Tuning a minibinder against an AIG2-like gamma-glutamyl cyclotransferase

The starting design is a 94-residue minibinder that lays the side chains of four strands against its target, an AIG2-like gamma-glutamyl cyclotransferase from Alphaproteobacteria. Every structure and outcome here comes from computer prediction, and none has been tested in the lab.

Target sequence: MTSGSAGDKPERVWGFYYGGLINPKVMQQLGMAPAAQDVAMLPGYELQISPLMNLVRNDRQAAYGLLLLLTHDEIAHVYGQLKAKYYPYPVLARDREGRERAALCYLLPKLEPGQAEAQYVTNLLEPATALGFPGWYLDRIRSFLPR

Starting binder: DDDDDVKIRKPRLVVLLMDDDKPFLLYVEEVKLTVNSDGNVDERELKRIAYRIKKEAGFDSGWIFVQIVGRDGDDDEEVEVEKDFDDDDFEDLE

This is the structural model for those sequences.
Amino acid sequence: MTSGSAGDKPERVWGFYYGGLINPKVMQQLGMAPAAQDVAMLPGYELQISPLMNLVRNDRQAAYGLLLLLTHDEIAHVYGQLKAKYYPYPVLARDREGRERAALCYLLPKLEPGQAEAQYVTNLLEPATALGFPGWYLDRIRSFLPR
Amino acid sequence: DDDDDVKIRKPRLVVLLMDDDKPFLLYVEEVKLTVNSDGNVDERELKRIAYRIKKEAGFDSGWIFVQIVGRDGDDDEEVEVEKDFDDDDFEDLE
């Protein structure tokens, strides 16, 4: 998404996806056809899974995910199927070359903590590894597994 | 007071605009914005900037959320400020 003019409302919007949609099987199952994608990190946010995926503000942390260029219909389909209502927030993600890109990041308002489902957490590790997320971030994901 | 204007930043704004429940993004560079000595932005100045962006983008109503990030991300210090404005916040500018 570039700086826009008043007359240019784009059909597609960049989003930063940090949950199940990082898995290409999930993307296929949902019928997503992004016009572009990139691996990215989001500084100043920290991953939480309690029990649902979320990011919380933490200036000393970062999150990793995919930038996907999707239509509004595709975005509505992804978030319309979830058990909780996520809300769009603007973020500035960075690709591997350090280039910044404005993106939608869907977040949950504050919720009571809960235990992450073990299979859900486990299913994130393979796609996160394949995308090249750093080891400390993979350790963060693993930390949400039940004792 | 001079302490209130001790720092001038070149923030970049990432602006979320809503049109008929569809989110849109604008990335705005080189906005001059005063950061006071406490590290806080002048909220009246920010509100006027957000209002101008909303009107120029052709959005008459809806929720606007403004995230201000610091310089081009290459310094040791980065300042990120998030502020949201709803329609009620703009009433005195209309």

The middle of the interface is mostly nonpolar. The binder's Val14, Leu16, Leu25, Tyr27, Phe65 and Val69 together cover a patch of target strands that includes Pro90, Leu92, Ala102 and Leu104. To one side, binder Pro23 makes a backbone hydrogen bond to the target's helical His72. Four salt bridges lie around the patch, joining binder Arg12, Asp19, Glu78 and Glu80 to target Glu100, Lys9, Arg94 and Arg57, respectively.

Each step mutates the parent, meaning the best design so far, and is judged against it.

1. What does Leu16Asn/Met18Ile/Leu25Met do to the starting design? Prediction: computed binding goes down sharply. The variant cannot be placed on the target with any confidence. In the parent, Leu16 rests on target Pro90, Met18 grazes target Pro88, and Leu25 reaches across target Val13, Pro90 and Ala102 through Leu104. A polar asparagine seems a poor match for this greasy surface, but the three mutations share the result. The starting design remains the parent.

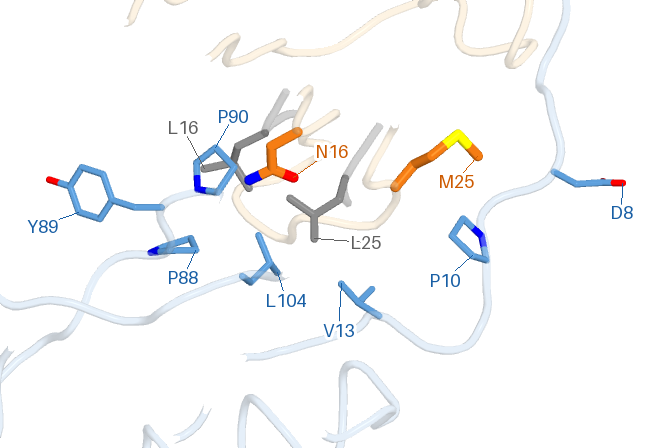
Leu25Met and Leu16Asn near target Val13, Pro88, Pro90 and Leu104, with old side chains in gray, new ones in orange and target residues in blue. In every panel, a dashed line is a polar contact in that particular model; only those that persist from model to model count as bonds in the text.

2. How does Leu16Asn/Leu25Lys/Ala57Ile fare? Prediction: the modelled interaction gets much weaker. Again no reliable pose emerges. Two leucines that lie on target Pro90 become polar or charged, while Ala57, a helix residue just brushing target Lys9, grows bulkier. Burying a lysine without a partner is usually costly, though Leu16Asn is common to both steps and could account for much of either loss. None of these mutations is kept.

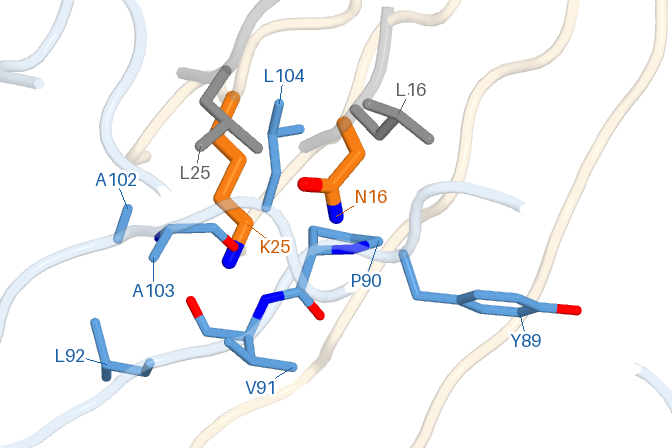
Leu25Lys and Leu16Asn, with the variant laid onto the earlier pose, beside target Pro90, Leu92, Ala102 and Leu104.

3. What about Pro23Val, in the second strand? Prediction: predicted affinity rises. Proline sat against target His72, Pro88 and Leu104. Valine keeps the backbone hydrogen bond to His72 and nestles against target Val13 and Leu104. The pose shifts as well: binder Leu16 reaches target Leu104, Met18 settles on Pro88 and Leu26 meets Ala102. In exchange, binder Asp19 loses its salt bridge and Phe24 leaves target Pro10 and His72. Valine is far more at home in a strand than proline, which may let this edge seat better. The variant becomes the parent.

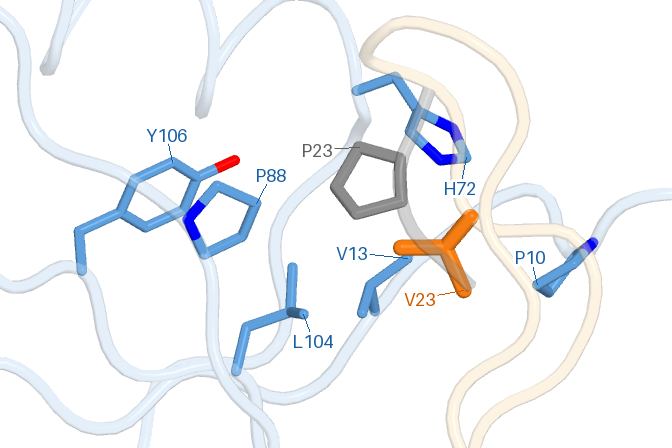
Pro23Val among target Val13, His72, Pro88 and Leu104.

4. Where does Leu16Ala take the design? Prediction: the modelled interaction gets weaker. Leucine in the first strand spans target Pro90 and Leu104, whereas alanine reaches only Pro90. Binder Val28 also loses its contact with target Leu92. The shorter side chain probably leaves a gap in the nonpolar core, so Leu16 stays.

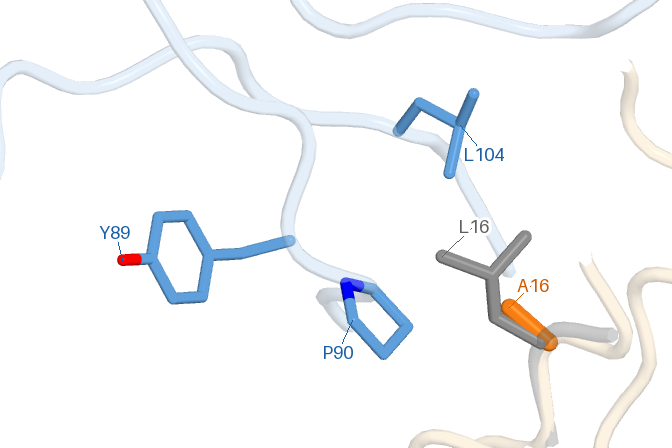
Leu16Ala beside target Tyr89, Pro90 and Leu104.

5. What follows from Arg12Tyr, earlier in the same strand? Prediction: predicted affinity falls steeply. The variant has no dependable docking position. Arginine does two jobs here, lying along target Leu92 while its charged tip pairs with target Glu100. Tyrosine could offer nonpolar surface, but it is stiffer and cannot form the salt bridge, a likely reason for the loss. Arg12 is retained.

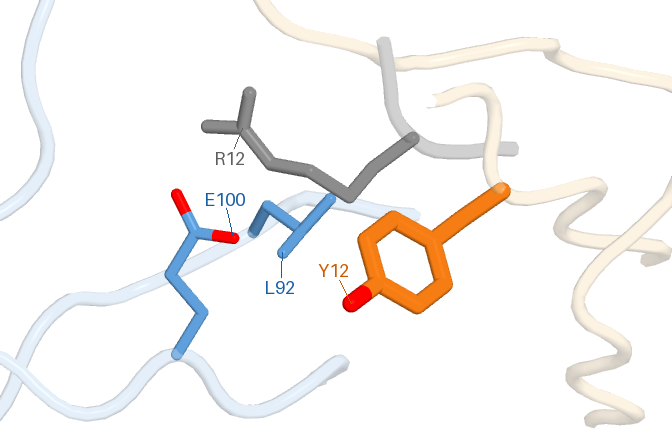
Arg12Tyr with target Leu92 and Glu100.

6. And Val23Leu? Prediction: computed binding goes down by a wide margin. Valine fits against target Val13 and Leu104 with its backbone bonded to His72, but with leucine no convincing complex forms. Since valine outperforms both proline and leucine, nonpolar character is evidently not enough. The site seems to want a compact side chain that branches close to the backbone and favors a strand. The parent keeps its valine.

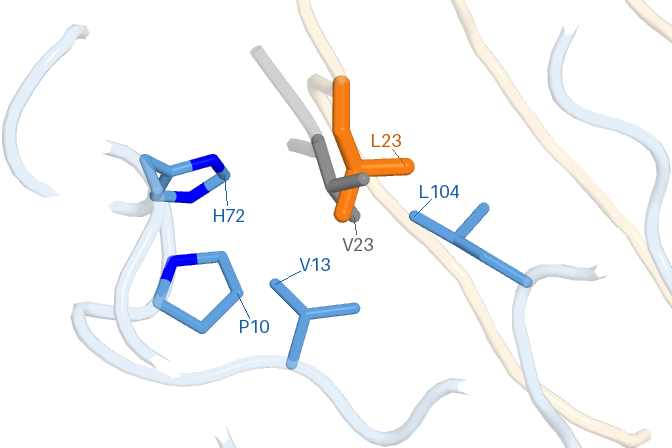
Val23Leu near target Pro10, Val13, His72 and Leu104.

7. How does the next position along respond to Phe24His? Prediction: predicted affinity stays about the same. Both rings lean on target Lys9, in a loop near the start of the target chain. The contact apparently tolerates a smaller, more polar ring. With nothing gained, the parent is unchanged.

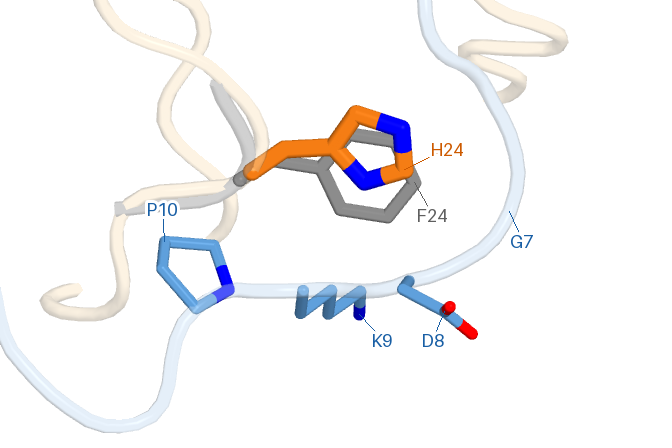
Phe24His alongside target Gly7, Asp8, Lys9 and Pro10.

8. What comes of Phe24Leu/Ala57Ser/Glu80Arg? Prediction: the modelled interaction gets stronger. Leu24 keeps the phenylalanine's contact with target Lys9. In the helix, alanine only skimmed target Met1, while Ser57 makes a backbone-to-backbone hydrogen bond with target Gly7. The largest change in contacts is in the fourth strand, where Glu80 had a salt bridge with target Arg57. Arg80 instead hydrogen bonds to the backbone of target Pro43 and Gly44, lies against Tyr45 and Arg57, and bonds to Arg57 through a backbone atom. These contacts may outweigh the cost of bringing two positive charges together, although no mutation is tested alone. All three are carried forward.

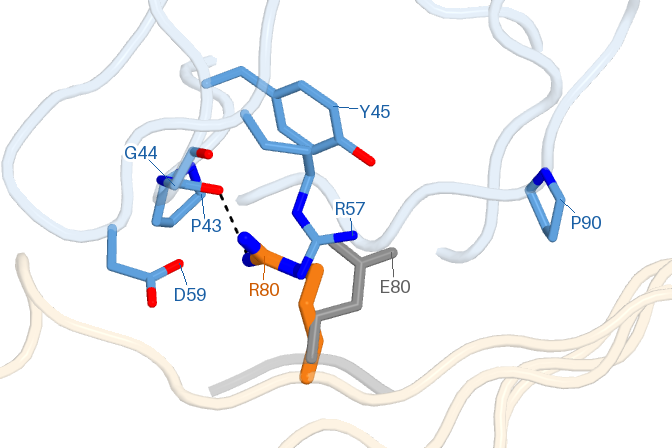
Glu80Arg with target Pro43, Gly44, Tyr45, Arg57 and Asp59.

9. What is the effect of Glu82Pro, further along the fourth strand? Prediction: computed binding goes down. The glutamate only brushes target Tyr45, Arg57 and Tyr89, and proline makes no lasting contact, yet the whole pose moves. Binder Val14 gains target Pro90, Val91 and Ala102. Meanwhile, binder Gln67 loses its hydrogen bond to the target Pro90 backbone, and Glu78 parts from target Pro43 and Arg94. Proline lacks a backbone NH and may distort the strand, with effects well beyond its own site. Glu82 stays.

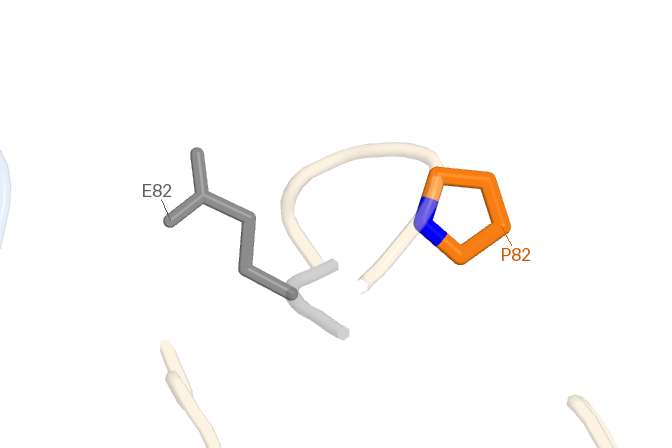
Glu82Pro, with the old binder laid onto the new pose and no target residue close enough to draw.

10. What does the model make of Asp21Glu/Lys22Thr/Glu78Pro? Prediction: predicted affinity falls a long way. Loop position 21 loses its faint contact with target His72, and position 22 moves from His72 to target Lys9. Pro78 gives up the glutamate's contacts with target Pro43 and Arg94 and only grazes Asp59. The pose shifts, and despite some new nonpolar contacts, binder Arg12 leaves target Leu92 and Val23 loses its hydrogen bond to His72. Another proline in the fourth strand is a plausible culprit, but its effect is not isolated. The set is dropped.

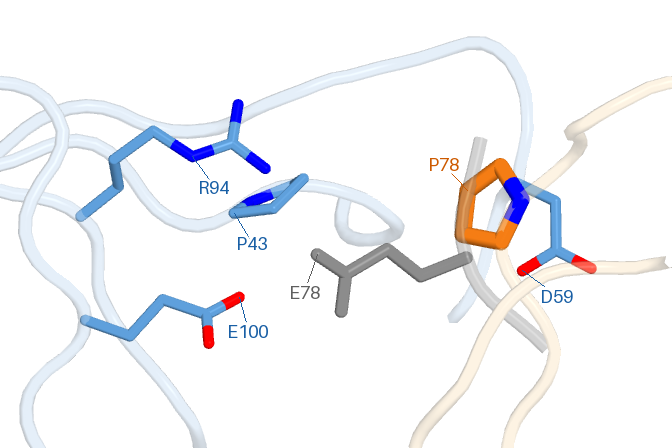
Glu78Pro near target Pro43, Asp59, Arg94 and Glu100.

11. How does Asp21His/Val69Glu/Asp76Leu compare with the parent? Prediction: the modelled interaction gets weaker. His21 skims target His72 as the aspartate did, and Leu76 loses a marginal contact with target Arg94. Glu69, in the third strand, still lies on target Leu92, placing a charge where valine offered a nonpolar match. Elsewhere, binder Val14 gains target Pro90, but Glu78 leaves target Pro43 and Arg94, and Arg80 loses its bond to the Pro43 backbone. The charge on Leu92 looks unfavorable, though any of the three could contribute. The parent stands.

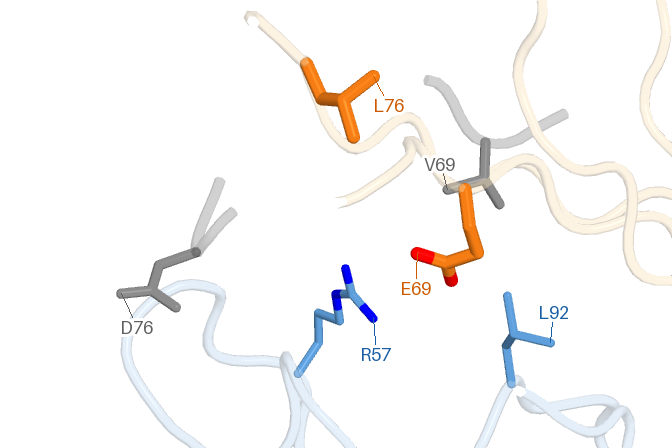
Asp76Leu and Val69Glu, with the old binder laid onto the new pose, near target Arg57 and Leu92.

12. What happens with Asn40Lys, in a binder loop? Prediction: computed binding is essentially unchanged. Neither side chain makes steady contact with the target, so the added charge has no obvious partner. Binder Arg80 loses its backbone hydrogen bond with target Arg57, at no evident cost. The mutation is not adopted.

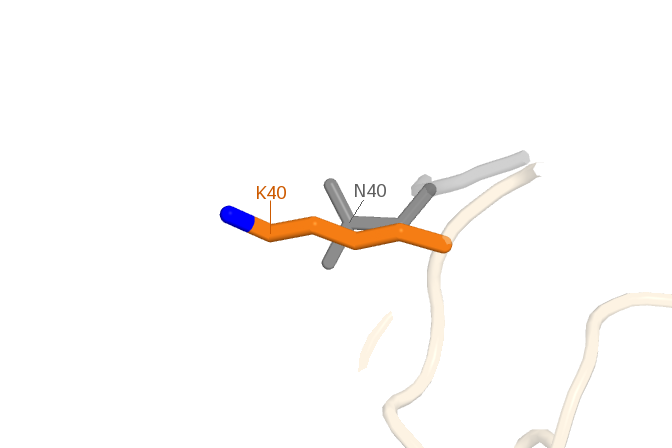
Asn40Lys, with no target residue near enough to be shown.

13. What does Glu78Leu do in the fourth strand? Prediction: computed binding goes up. Glutamate touched target Pro43 and formed a salt bridge with Arg94, but it also sat near the target's negative Glu100. Leucine trades all of this for contact with target Asp59. Removing the repulsion, and the need to strip water from a charged group, may be worth more than the bridge. Unlike the proline tried here earlier, leucine also preserves a normal strand backbone. This variant is the new parent.

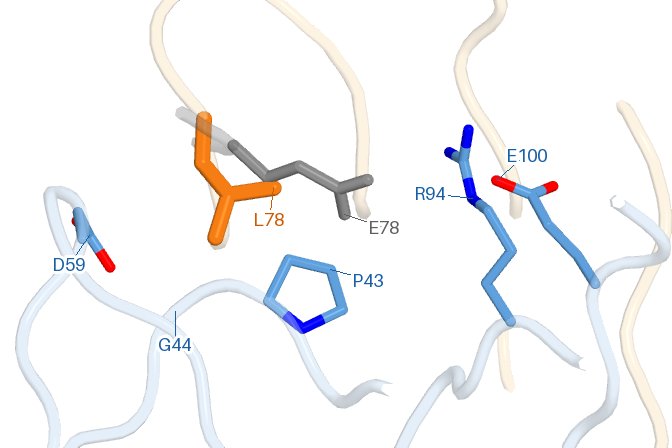
Glu78Leu among target Pro43, Asp59, Arg94 and Glu100.

14. How does Glu82Pro behave now that Leu78 is in place? Prediction: predicted affinity falls. Proline this time rests on target Arg57, where the glutamate only grazed Tyr45. The pose moves again, and binder Val14 picks up the same three contacts as in step 9. However, binder Arg12, Val28 and Phe65 lose target Leu92, Ala102 and Tyr89, respectively. Two losses in two backgrounds suggest that this strand accommodates proline poorly, and Glu82 remains.

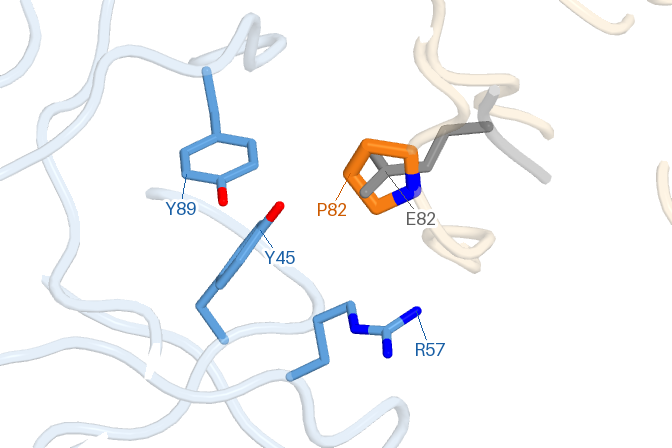
Glu82Pro beside target Tyr45, Arg57 and Tyr89.

15. What is the outcome of Val14Ala, in the first strand? Prediction: the modelled interaction gets weaker. Both residues touch target Leu92, and binder Leu16 even gains a contact with target Pro88, so the contacts alone do not explain the drop. Alanine may cover less of Leu92 or support the strand less well. Val14 is kept.

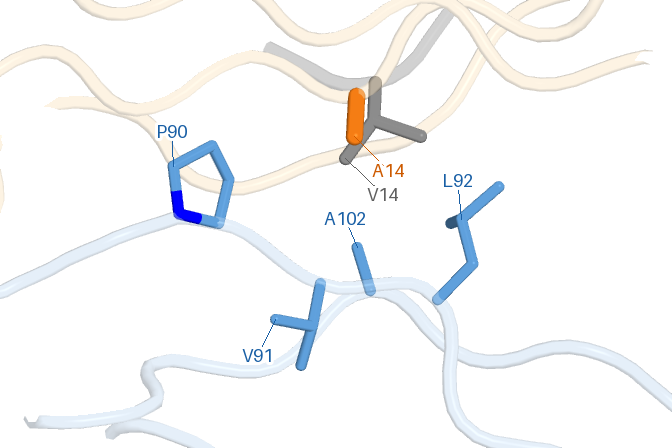
Val14Ala facing target Pro90, Val91, Leu92 and Ala102.

16. How about Arg48Lys, on the binder's helix? Prediction: predicted affinity holds roughly level. Neither residue engages the target in a sustained way, and the swap preserves the positive charge. The parent continues with Arg48.

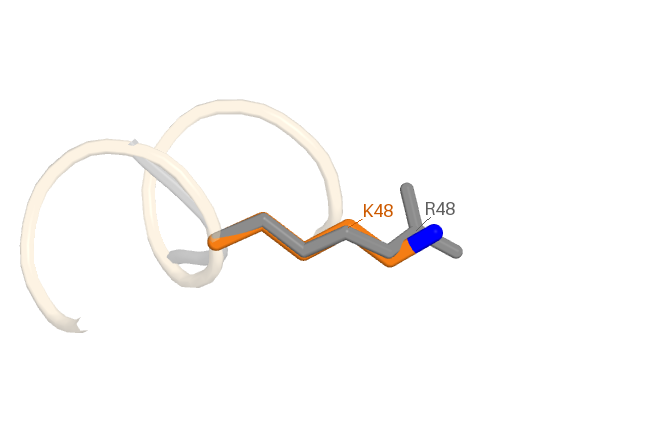
Arg48Lys, with no target residue within drawing range.

17. What does Phe65Leu do in the third strand? Prediction: the modelled interaction is about as strong as before. Leucine lies against target Tyr89 and Pro90, just as phenylalanine does. Nonpolar bulk seems sufficient here, with or without an aromatic ring. The parent keeps Phe65.

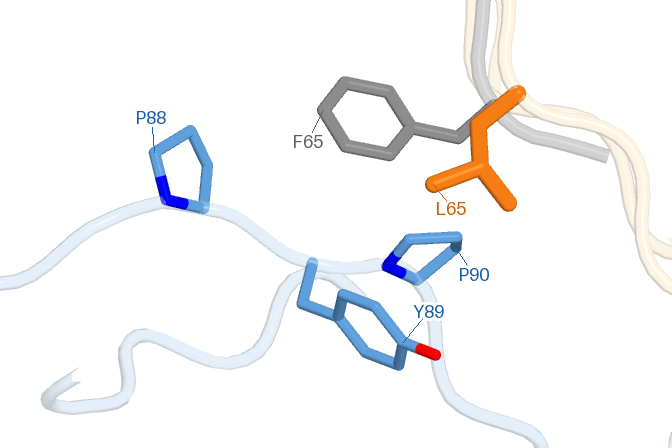
Phe65Leu against target Pro88, Tyr89 and Pro90.

The best design overall comes from step 13 and carries Pro23Val/Phe24Leu/Ala57Ser/Glu78Leu/Glu80Arg. Its predicted affinity is far higher than that of the starting design, and its interface is modelled with confidence.

Final binder: DDDDDVKIRKPRLVVLLMDDDKVLLLYVEEVKLTVNSDGNVDERELKRIAYRIKKESGFDSGWIFVQIVGRDGDDDELVRVEKDFDDDDFEDLE

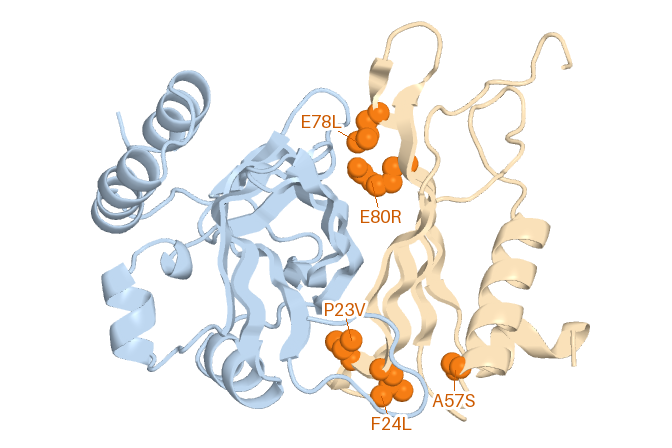
The whole final complex, with the target in pale blue, the binder in pale orange and side chains that differ from the start as orange spheres.

So what does this target want from a binder? The predictions favor nonpolar coverage of the target's Tyr89, Pro90, Leu92, Ala102 and Leu104. In the final design, binder Val14, Leu16, Leu26, Val28, Phe65 and Val69 supply it, with the second strand now presenting Leu26 and Val28 in place of Leu25 and Tyr27. Positions 14 and 16 prefer their branched side chains to alanine, while position 65 accepts phenylalanine or leucine.

At the rim, the predictions favor valine at binder position 23, fitted against target Val13 and Leu104 with its backbone bonded to His72. They also favor arginine at 12, paired with target Glu100, and leucine over glutamate at 78. Arginine at 80, reaching target Gly44, Tyr45 and Asp59, belongs to a favorable combination, though its own share is unknown. Position 24 appears tolerant, and the swaps at 40 and 48 make little difference.

The predictions argue against leucine at 23, tyrosine at 12 and proline in the fourth strand. They also discourage polar or charged residues on the central patch, although that evidence comes only from combined mutations.